Nanobody replacements on a Bacteroidota flavin reductase-like protein, taken one mutant at a time

The surface covered here is a strand lined with aromatic residues, flanked by helices and loops rich in charge. It belongs to an NADPH-dependent FMN reductase-like domain-containing protein from Bacteroidota, and the binder is a nanobody. All structures and binding outcomes below are model predictions, so experiments could show something different.

Target: MQKVEFIIGSPRKRGNTAILAETLNKQLDKERFTSNFTFLYDFEIKACTDCRGCKSGNLTCIVEDEMQELNKRIDAADILVFGTPIYWFTPTAKMKSVLDRLRPYYGGDKLANKKMVILLPAGVGEKDCDLTIEMFKRMARSLKLEFIGTVTSKAYDIGDAKKDKKAMAAITELANQINKIIL
Starting nanobody: QVQLQESGGGLVAAGGSLRLSCAASGNIDDFDYLGWYRQAPGKERELVASILLADFTNYADSVKGRFTISRDNAKNTVYLAMASLKPEDTAVYYCAAGEFKKSVNVNNPDITIDYWGQGTQVTVSS

Structure prediction before any mutation:
């Protein structure tokens, strides 16, 4: 079974970000994929402080907090799906704190050959997503992740993502891509 | 502390329909998992239908296509619409609510049920 880790950076477990992620997951082949949903707002994760403890020894972050639990899920995943609403043109602060803590993966191969997807609901829609998409693409290159796709959605109120027919169609196309990757 | 109260049970002829309601004293938006279970005499309690997160619905094979779970957060209520009822559906039906912290495997969720209702009897006659 291929492991899909949905990392959700929204404060809402049933908001638009989760709706996009659920819609994608429902269309994945259940004979090939098992999926886990992780909600970052339930984690207490300290910001990276540039202590550089990850640059020696085991080359892992030395800060002992709940990021260690998340690292185990990242390490085990074959596909990483990052879902975050757009707050001021970028991910939520909670998502960004996690991304900053991925520093120990830089310079190695631990994430090589893993696939990455991003899901971005935004009140104004796609226009506000460009900086975040670019940030994730650059992060993927630096961490040797294969970026395979993104879906944006114009979604302001809870549930708006379900009504966004363009986003729903894009998710179906992305699911079809994911279902073919291992073939 | 949350209390769950089922209603809408009763006696119905085979082929008939019922809608069960589960009213919550607390906010059902606080729960990540809402479910209906049933227990026939001498049998173990079994899952009938559930909602995980926003829209991951799951149904027992024996009820697929006949039963529909839904919720109305404004009314703090979970529903089970039952159609094409069979004598085998005779049981006490229980509403359940639970939550998870941090993460959940949506293909095989490990949910702790925090609250159970008192149950409502459904009897389907031939």
């Amino acid at each position: 079974m291929q492991k899909v880790e949905f990392i959700i950076g929204s404060p809402r477990k049933r908001g638009n970000t989760a709706i996009l992620a659920e819609t994608l997951n429902k269309q994945l082949d259940k004979e090939r994929f098992t999926s886990n949903f992780t909600f970052l707002y339930d984690f207490e994760i300290k910001a990276c402080t540039d202590c550089r403890g990850c640059k020696s020894g085991n080359l892992t972050c030395i800060v002992e907090d709940e990021m260690q639990e998340l690292n185990k899920r990242i390490d085990a995943a074959d596909i990483l799906v990052f879902g975050t609403p757009i707050y001021w043109f970028t991910p939520t602060a909670k998502m960004k704190s996690v991304l900053d803590r991925l520093r120990p993966y830089y310079g190695g191969d631990k994430l090589a050959n893993k696939k990455m997807v991003i899901l971005l609901p935004a009140g104004v829609g796609e226009k506000d997503c460009d900086l975040t998409i670019e940030m994730f693409k650059r992060m993927a290159r630096s961490l040797k992740l294969e970026f395979i796709g993104t879906v944006t959605s114009k979604a302001y109120d809870i549930g708006d993502a379900k009504k966004d027919k363009k986003a729903m169609a894009a998710i179906t196309e992305l699911a079809n891509q994911i279902n073919k990757i291992i073939l | 502390q949350v209390q769950l109260q089922e209603s809408g049970g009763g006696l119905v002829a085979a082929g008939g329909s019922l809608r069960l309601s589960c009213a919550a004293s607390g906010n059902i938006d606080d729960f990540d998992y809402l479910g209906w279970y049933r227990q026939a005499p001498g049998k173990e309690r079994e899952l009938v239908a559930s909602i995980l997160l926003a829209d991951f619905t799951n149904y027992a094979d024996s009820v697929k296509g006949r039963f529909t779970i839904s919720r109305d957060n404004a009314k703090n209520t979970v529903y089970l619409a039952m159609a094409s009822l069979k004598p085998e559906d005779t049981a006490v039906y229980y509403c359940a609510a639970g939550e998870f912290k941090k993460s959940v495997n949506v293909n095989n969720p490990d949910i702790t049920i925090d609250y159970w209702g008192q149950g409502t009897q459904v009897t389907v006659s031939s």

Numbering runs sequentially along each chain, not by an antibody scheme. On the target, the strand S35 to F39 sits at the centre, with F37 and F39 offering greasy surface. Around it lie basic K13, R14, K26, R73 and K162, and acidic E22, D42, E66 and E69. In the starting nanobody, CDR3 residues K102, V104 and V106 pair backbone to backbone with target F39, F37 and S35. CDR2 covers the E22 helix, with L53 against F37 and F39 and D55 in salt bridges with K26 and K162. In CDR1, D29 and D32 face R14. Each mutant below is compared with the incumbent, the best design up to that point.

1. The first mutant was F56T/K102G, in CDR2 and CDR3. Predicted binding was improved, and both replacements were carried forward. F56 had packed on target E22, N25, K26 and F37; T56 instead hydrogen-bonded to E22 through both backbone and side chain. K102 had formed salt bridges with E66 and E69, which G102 gave up while keeping backbone hydrogen bonds to F39 and D42. The hydroxyl of T56 probably suits charged E22 better than a phenyl ring did, but the contacts don't explain why losing the lysine's salt bridges was affordable.

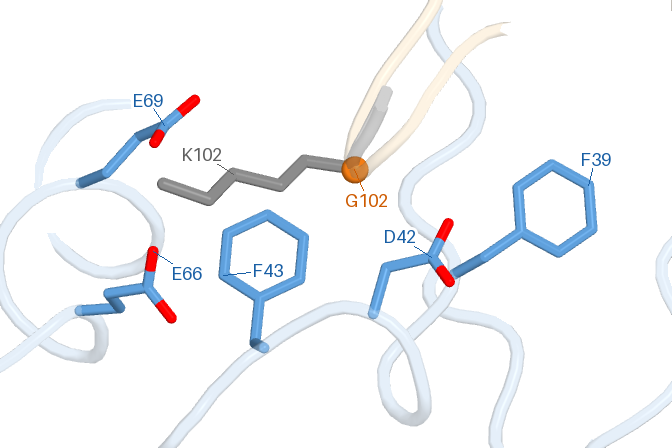
Close-up of K102G, with the old side chain gray, the new one orange, and target residues F39, D42, F43, E66 and E69 blue. Here and below, any dashes link polar atoms that lie close in one sampled model; only those that persist from model to model count as bonds in the text.

2. Next came F31W/L52R/T56S, spanning CDR1 and CDR2. Predicted binding was much reduced, so the incumbent stayed. In the incumbent, F31 made a backbone hydrogen bond to target R14, L52 only grazed E22, and T56 hydrogen-bonded to E22. The model could not settle on a placement for this mutant, so its new contacts can't be read. W31 and R52 are both larger than what they replaced, and crowding is one possible reason; nothing here separates the three changes.

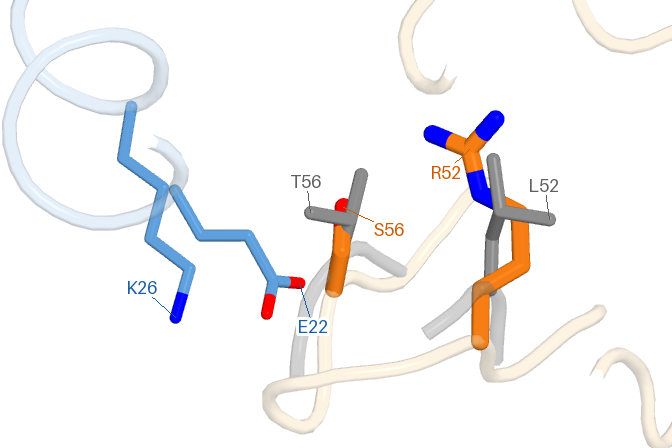
Close-up of T56S and L52R laid onto the earlier design's pose, with target residues E22 and K26.

3. A54V/V106M changed one residue in CDR2 and one in CDR3. This mutant was predicted to bind more tightly and became the incumbent. A54 had touched only R14 with its side chain; V54 packed on R14, A18, I19 and E22 and kept the backbone hydrogen bond to E22. M106 held the same listed contacts as V106: backbone pairing with S35, and packing on S35 and F37. The likelier contributor is V54, whose larger nonpolar side chain covers A18 and I19, though the pair was never split.

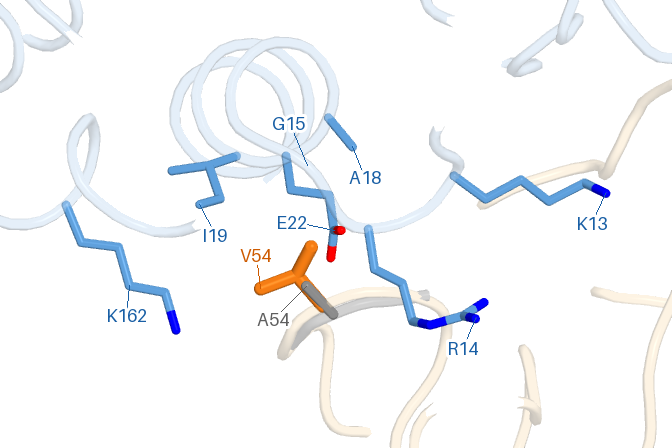
Close-up of A54V, with target residues K13, R14, G15, A18, I19, E22 and K162.

4. The mutant L53I/S103Q/N107S touched CDR2 once and CDR3 twice. It was predicted to bind far more weakly, and none of it was kept. I53 still packed on target F37 and F39 but lost L53's contacts with K13 and E22. Q103 added a hydrogen bond to N36 and packing on R73, while S107 kept N107's contacts with T34 and S35. Nearby, D55 lost its backbone hydrogen bonds to E22 and K26. Those losses may have outweighed the gains around Q103, but the contacts can't assign blame to one replacement.

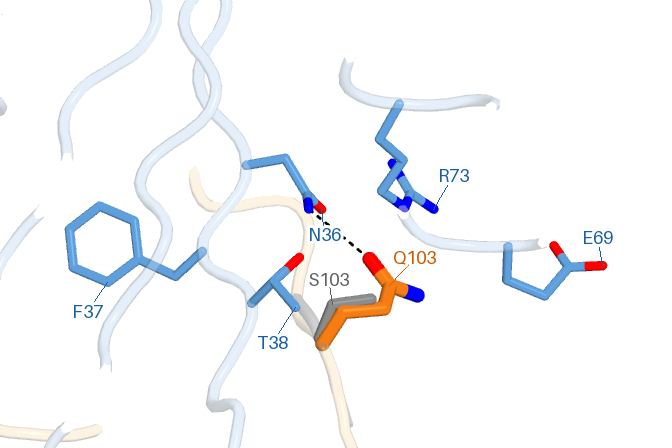
Close-up of S103Q, with target residues N36, F37, T38, E69 and R73.

5. K101Y/N107P placed two replacements in CDR3. Predicted binding fell sharply, and the incumbent was retained. K101 had packed on target D42, while N107 packed on T34 and used its side chain to hydrogen-bond to the backbone of S35. No reliable pose came out for the mutant. Proline has no side-chain group able to replace the asparagine's hydrogen bond, which may be part of the problem; Y101 also gave up a positive charge near D42.

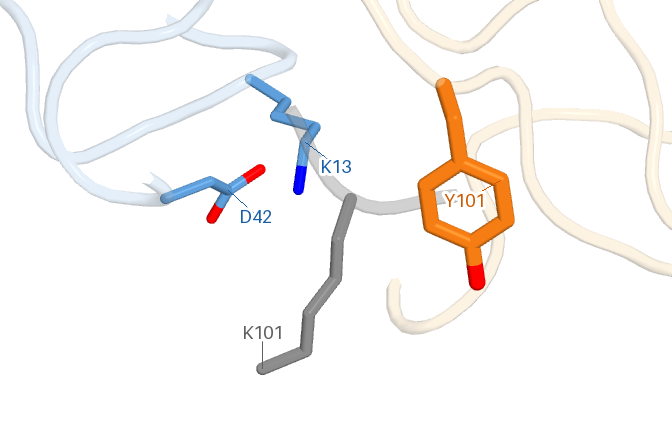
Close-up of K101Y laid onto the earlier design's pose, with target residues K13 and D42.

6. D32E/L53K/V54R altered CDR1 and two neighbours in CDR2. The mutant was predicted to bind much more weakly and was dropped. D32 had a salt bridge with target R14, L53 packed on K13, E22, F37 and F39, and V54 covered R14, A18, I19 and E22. The modelled complex lost its definition, so no replacement contacts can be trusted. D32E keeps its charge, whereas K53 and R54 bring positive charge towards K13 and R14, so repulsion is a reasonable suspicion.

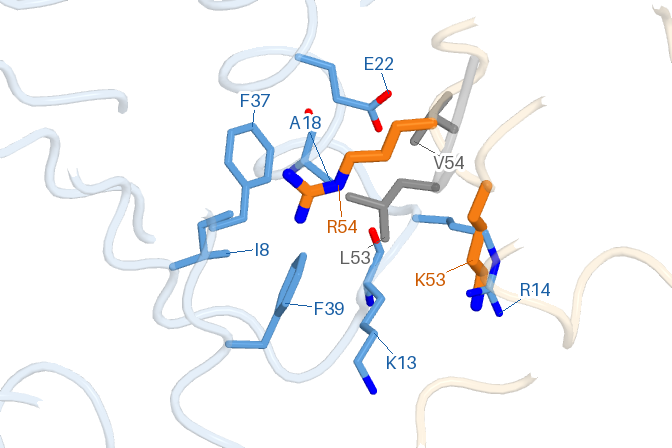
Close-up of V54R and L53K laid onto the earlier design's pose, with target residues I8, K13, R14, A18, E22, F37 and F39.

7. T56S/V104R combined a CDR2 replacement with one in CDR3. Predicted binding was much reduced, leaving the incumbent in place. T56 had hydrogen-bonded to target E22, and V104 had paired with F37 through its backbone. Again the prediction gave no dependable arrangement. S56 retains a hydroxyl, so the more drastic change is R104, a long charged side chain in place of a compact nonpolar one; that is a suspicion, not an isolated effect.

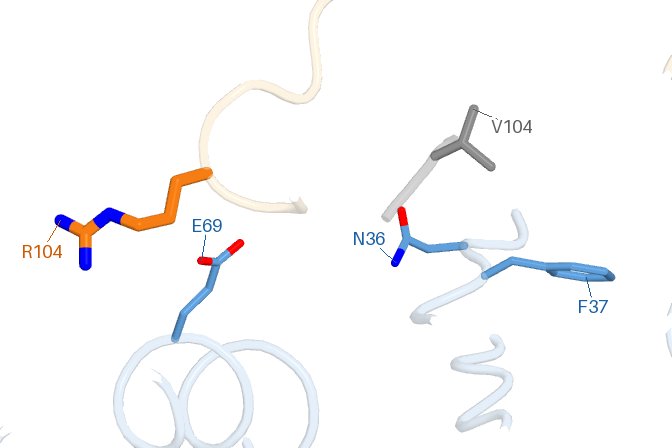
Close-up of V104R laid onto the earlier design's pose, with target residues N36, F37 and E69.

8. D29G/S103T/V104F changed CDR1 and two adjacent CDR3 residues. Predicted binding was reduced, though less severely than in the previous mutant, and the incumbent stayed. G29 kept the backbone hydrogen bond to target R14, and F104 kept its backbone pairing with F37. T103 even gained contacts, packing on N36 and R73 and hydrogen-bonding to T38. Against that, L53 lost K13 and M106 lost S35. Removing D29's negative charge beside R14 may have cost something, but the three effects remain tangled.

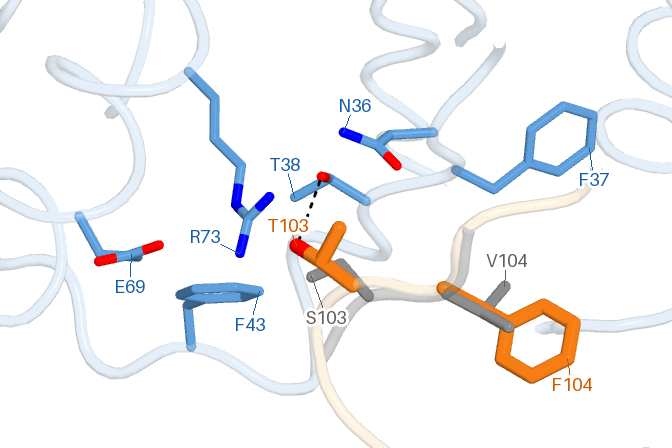
Close-up of S103T and V104F, with target residues N36, F37, T38, F43, E69 and R73.

9. V54L/D55P/S103K put two replacements in CDR2 and one in CDR3. The mutant was predicted to bind far more weakly, so nothing was carried forward. V54 had packed against target A18 and I19, D55 had salt bridges with K26 and K162, and S103 hydrogen-bonded to R73. No trustworthy pose was produced. P55 cannot supply the negative charge that faced those two lysines, a likely loss, and K103 set a second positive charge near R73.

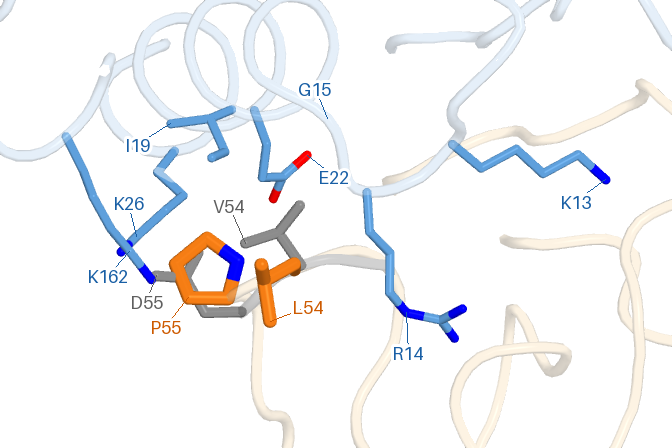
Close-up of V54L and D55P, with target residues K13, R14, G15, I19, E22, K26 and K162.

10. D55Y/T56F/G102H again spanned CDR2 and CDR3. Predicted binding dropped by a large margin, and the incumbent held. This time contacts could be read. Y55 packed on target I19 and hydrogen-bonded to T23, but the salt bridges with K26 and K162 were gone. F56 kept only its backbone hydrogen bond to E22. H102 packed on D42 and F43 while still pairing with F39. Loss of the charge at 55 is a plausible main cost, unproven because three residues changed.

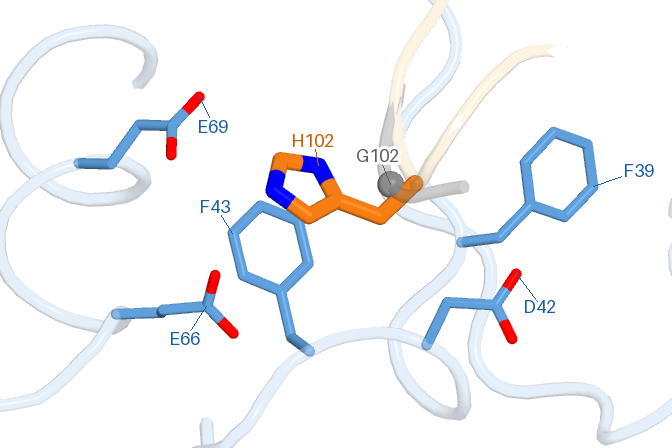
Close-up of G102H, with target residues F39, D42, F43, E66 and E69.

11. Y33F/F100V/K101R took in one CDR1 and two CDR3 residues. Predicted binding was improved, and all three replacements joined the incumbent. Residue 33 had no steady target contact before or after. V100 kept the backbone hydrogen bond to target K13 and the packing on F39, but no longer packed on K13. R101 only brushed D42, where K101 had packed, and L53 lost its contact with K13. The listed contacts shrank, so they do not explain the gain.

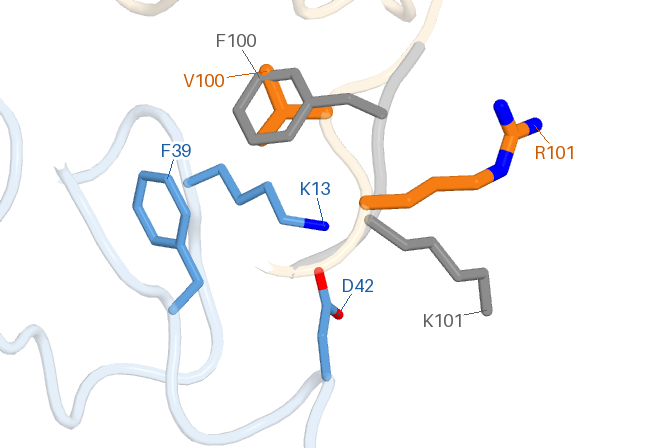
Close-up of F100V and K101R, with target residues K13, F39 and D42.

12. V100F/M106I replaced two CDR3 residues, the first returning to the starting phenylalanine. The mutant was predicted to bind more weakly, and the incumbent was kept. F100 packed on target K13 and F39 but lost the backbone hydrogen bond to K13. I106 kept its pairing with S35 and added packing on E22. Elsewhere, D29 lost its salt bridge with R14 and N107 its packing on T34. The lost salt bridge is a sensible partial reason, while the separate effects of F100 and I106 stay unknown.

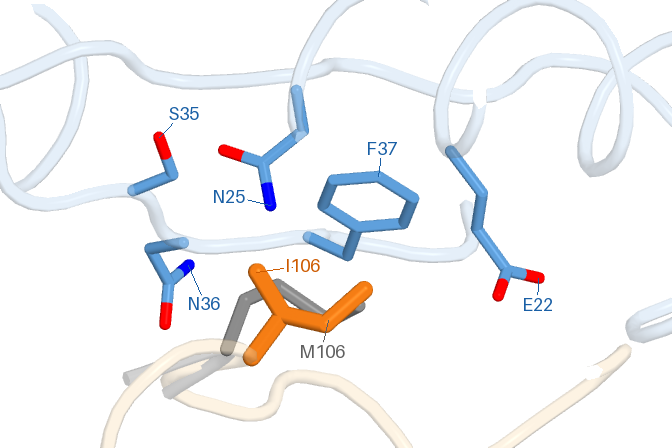
Close-up of M106I, with target residues E22, N25, S35, N36 and F37.

13. L52I/G98A/N107D made one replacement in CDR2 and two in CDR3. Predicted binding was essentially unchanged, and the incumbent was not displaced. I52 grazed target E22 just as L52 had, and residue 98 made no steady contact either way. D107 kept the side-chain hydrogen bond to the backbone of S35 and exchanged packing on T34 for a hydrogen bond to it. Retaining that S35 bond probably helps explain the small effect.

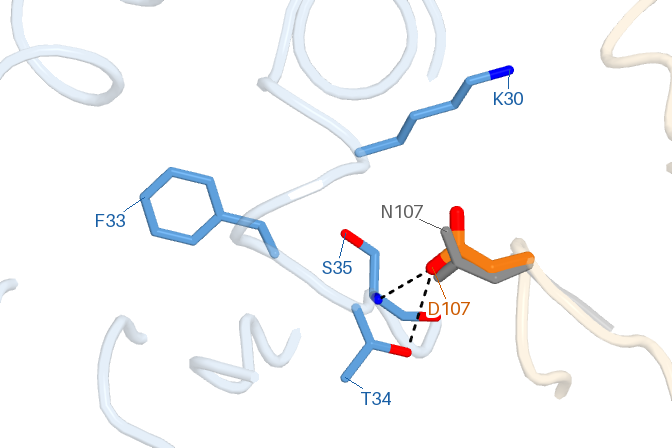
Close-up of N107D, with target residues K30, F33, T34 and S35.

14. L53Y/V104A changed the centre of CDR2 and the middle of CDR3. Predicted binding was much reduced, so neither replacement survived. Y53 still packed on target F37 and F39, exchanging E22 for K13, and A104 kept its backbone pairing with F37. D32 gained a salt bridge with K13, but V100 lost its packing on F39 and N107 its packing on T34. The lost nonpolar contact with F39 may have mattered; the size of the drop is not fully explained.

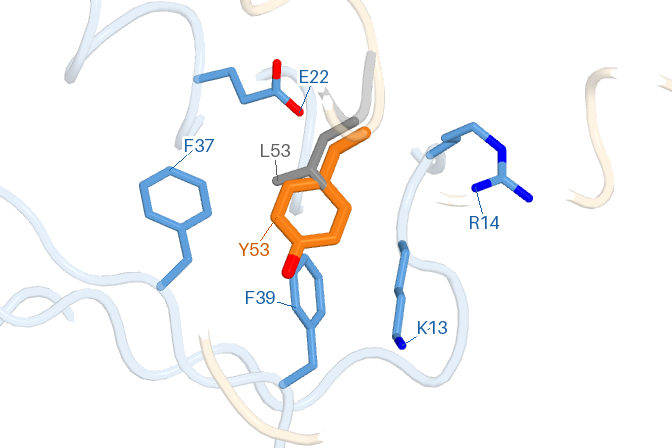
Close-up of L53Y, with target residues K13, R14, E22, F37 and F39.

15. G98A/N107D repeated two CDR3 replacements from mutant 13, without L52I. Predicted binding was again about the same, and the incumbent remained. A98 still had no steady target contact. D107 kept its side-chain hydrogen bond to the backbone of S35 but lost the packing on T34, while M106 gained packing on E22. Because the two mutants differ only at 52, L52I appears to have little predicted effect in this setting, as expected from one nonpolar side chain replacing another of similar size.

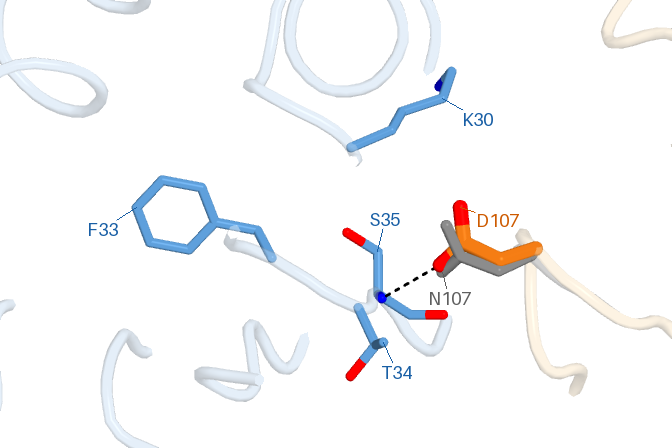
Close-up of N107D without L52I, with target residues K30, F33, T34 and S35.

16. L53F/D55Q/G102P covered two CDR2 residues and one in CDR3. It was predicted to bind far more weakly, and the incumbent stood. F53 packed on target K13 and F39 but lost E22 and F37. Q55 hydrogen-bonded to T23 and to the backbone of I19, yet had no charge for K26 and K162. P102 kept its pairing with F39 and packed on D42 and F43. The missing charge at 55 is again a likely contributor, not an isolated cause.

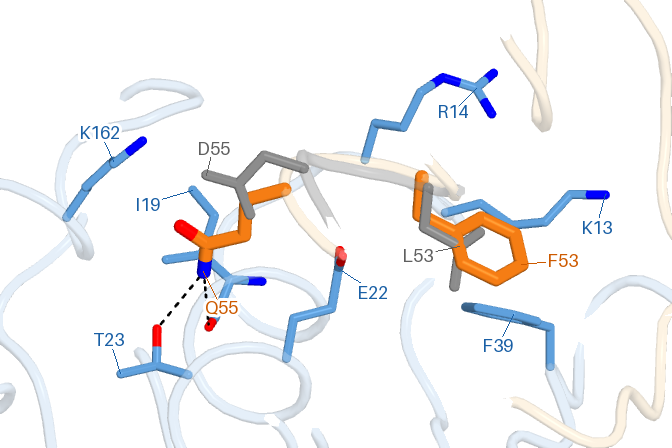
Close-up of D55Q and L53F, with target residues K13, R14, I19, E22, T23, F39 and K162.

The best design overall was therefore the incumbent from mutant 11, carrying Y33F/A54V/F56T/F100V/K101R/K102G/V106M. It is predicted to bind much more tightly than the starting nanobody.

Final nanobody: QVQLQESGGGLVAAGGSLRLSCAASGNIDDFDFLGWYRQAPGKERELVASILLVDTTNYADSVKGRFTISRDNAKNTVYLAMASLKPEDTAVYYCAAGEVRGSVNMNNPDITIDYWGQGTQVTVSS

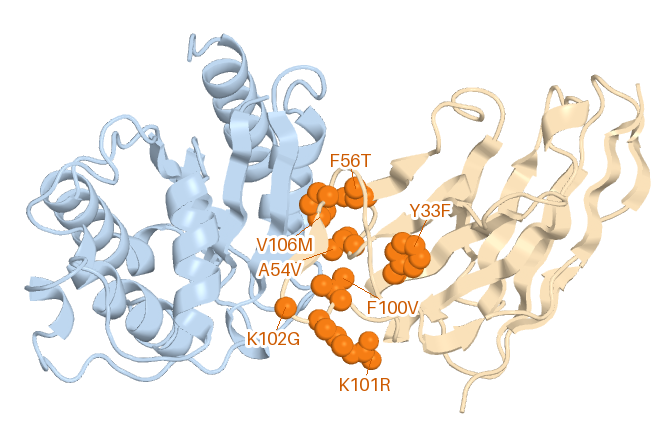
The whole final complex, with the target pale blue, the binder pale orange, and side chains that differ from the start shown as orange spheres.

What does this target want from a binder? The predictions favor a CDR3 that pairs with the target strand through the backbones of 102, 104 and 106. G102 did well there, while H102 and P102 appeared only in much weaker mutants. At 104, valine was never bettered: arginine, phenylalanine and alanine all came in weaker combinations. Methionine at 106 and valine at 100 are favored, though only in company with other changes.

In CDR2, L53 should stay leucine to cover F37 and F39; isoleucine, lysine, tyrosine and phenylalanine all featured in large losses. Position 54 wants a modest nonpolar side chain such as valine against A18 and I19. Position 55 wants the negative charge of aspartate for K26 and K162, and threonine at 56 suits E22. In CDR1, keeping D29 and D32 near R14 is the safer choice.

S103 is best left alone, and at 107 either asparagine or aspartate looks acceptable. Avoid adding positive charge near K13, R14 and R73, and avoid neutral residues at 55. Most of these warnings come from mutants with several replacements, so they are leanings rather than isolated effects.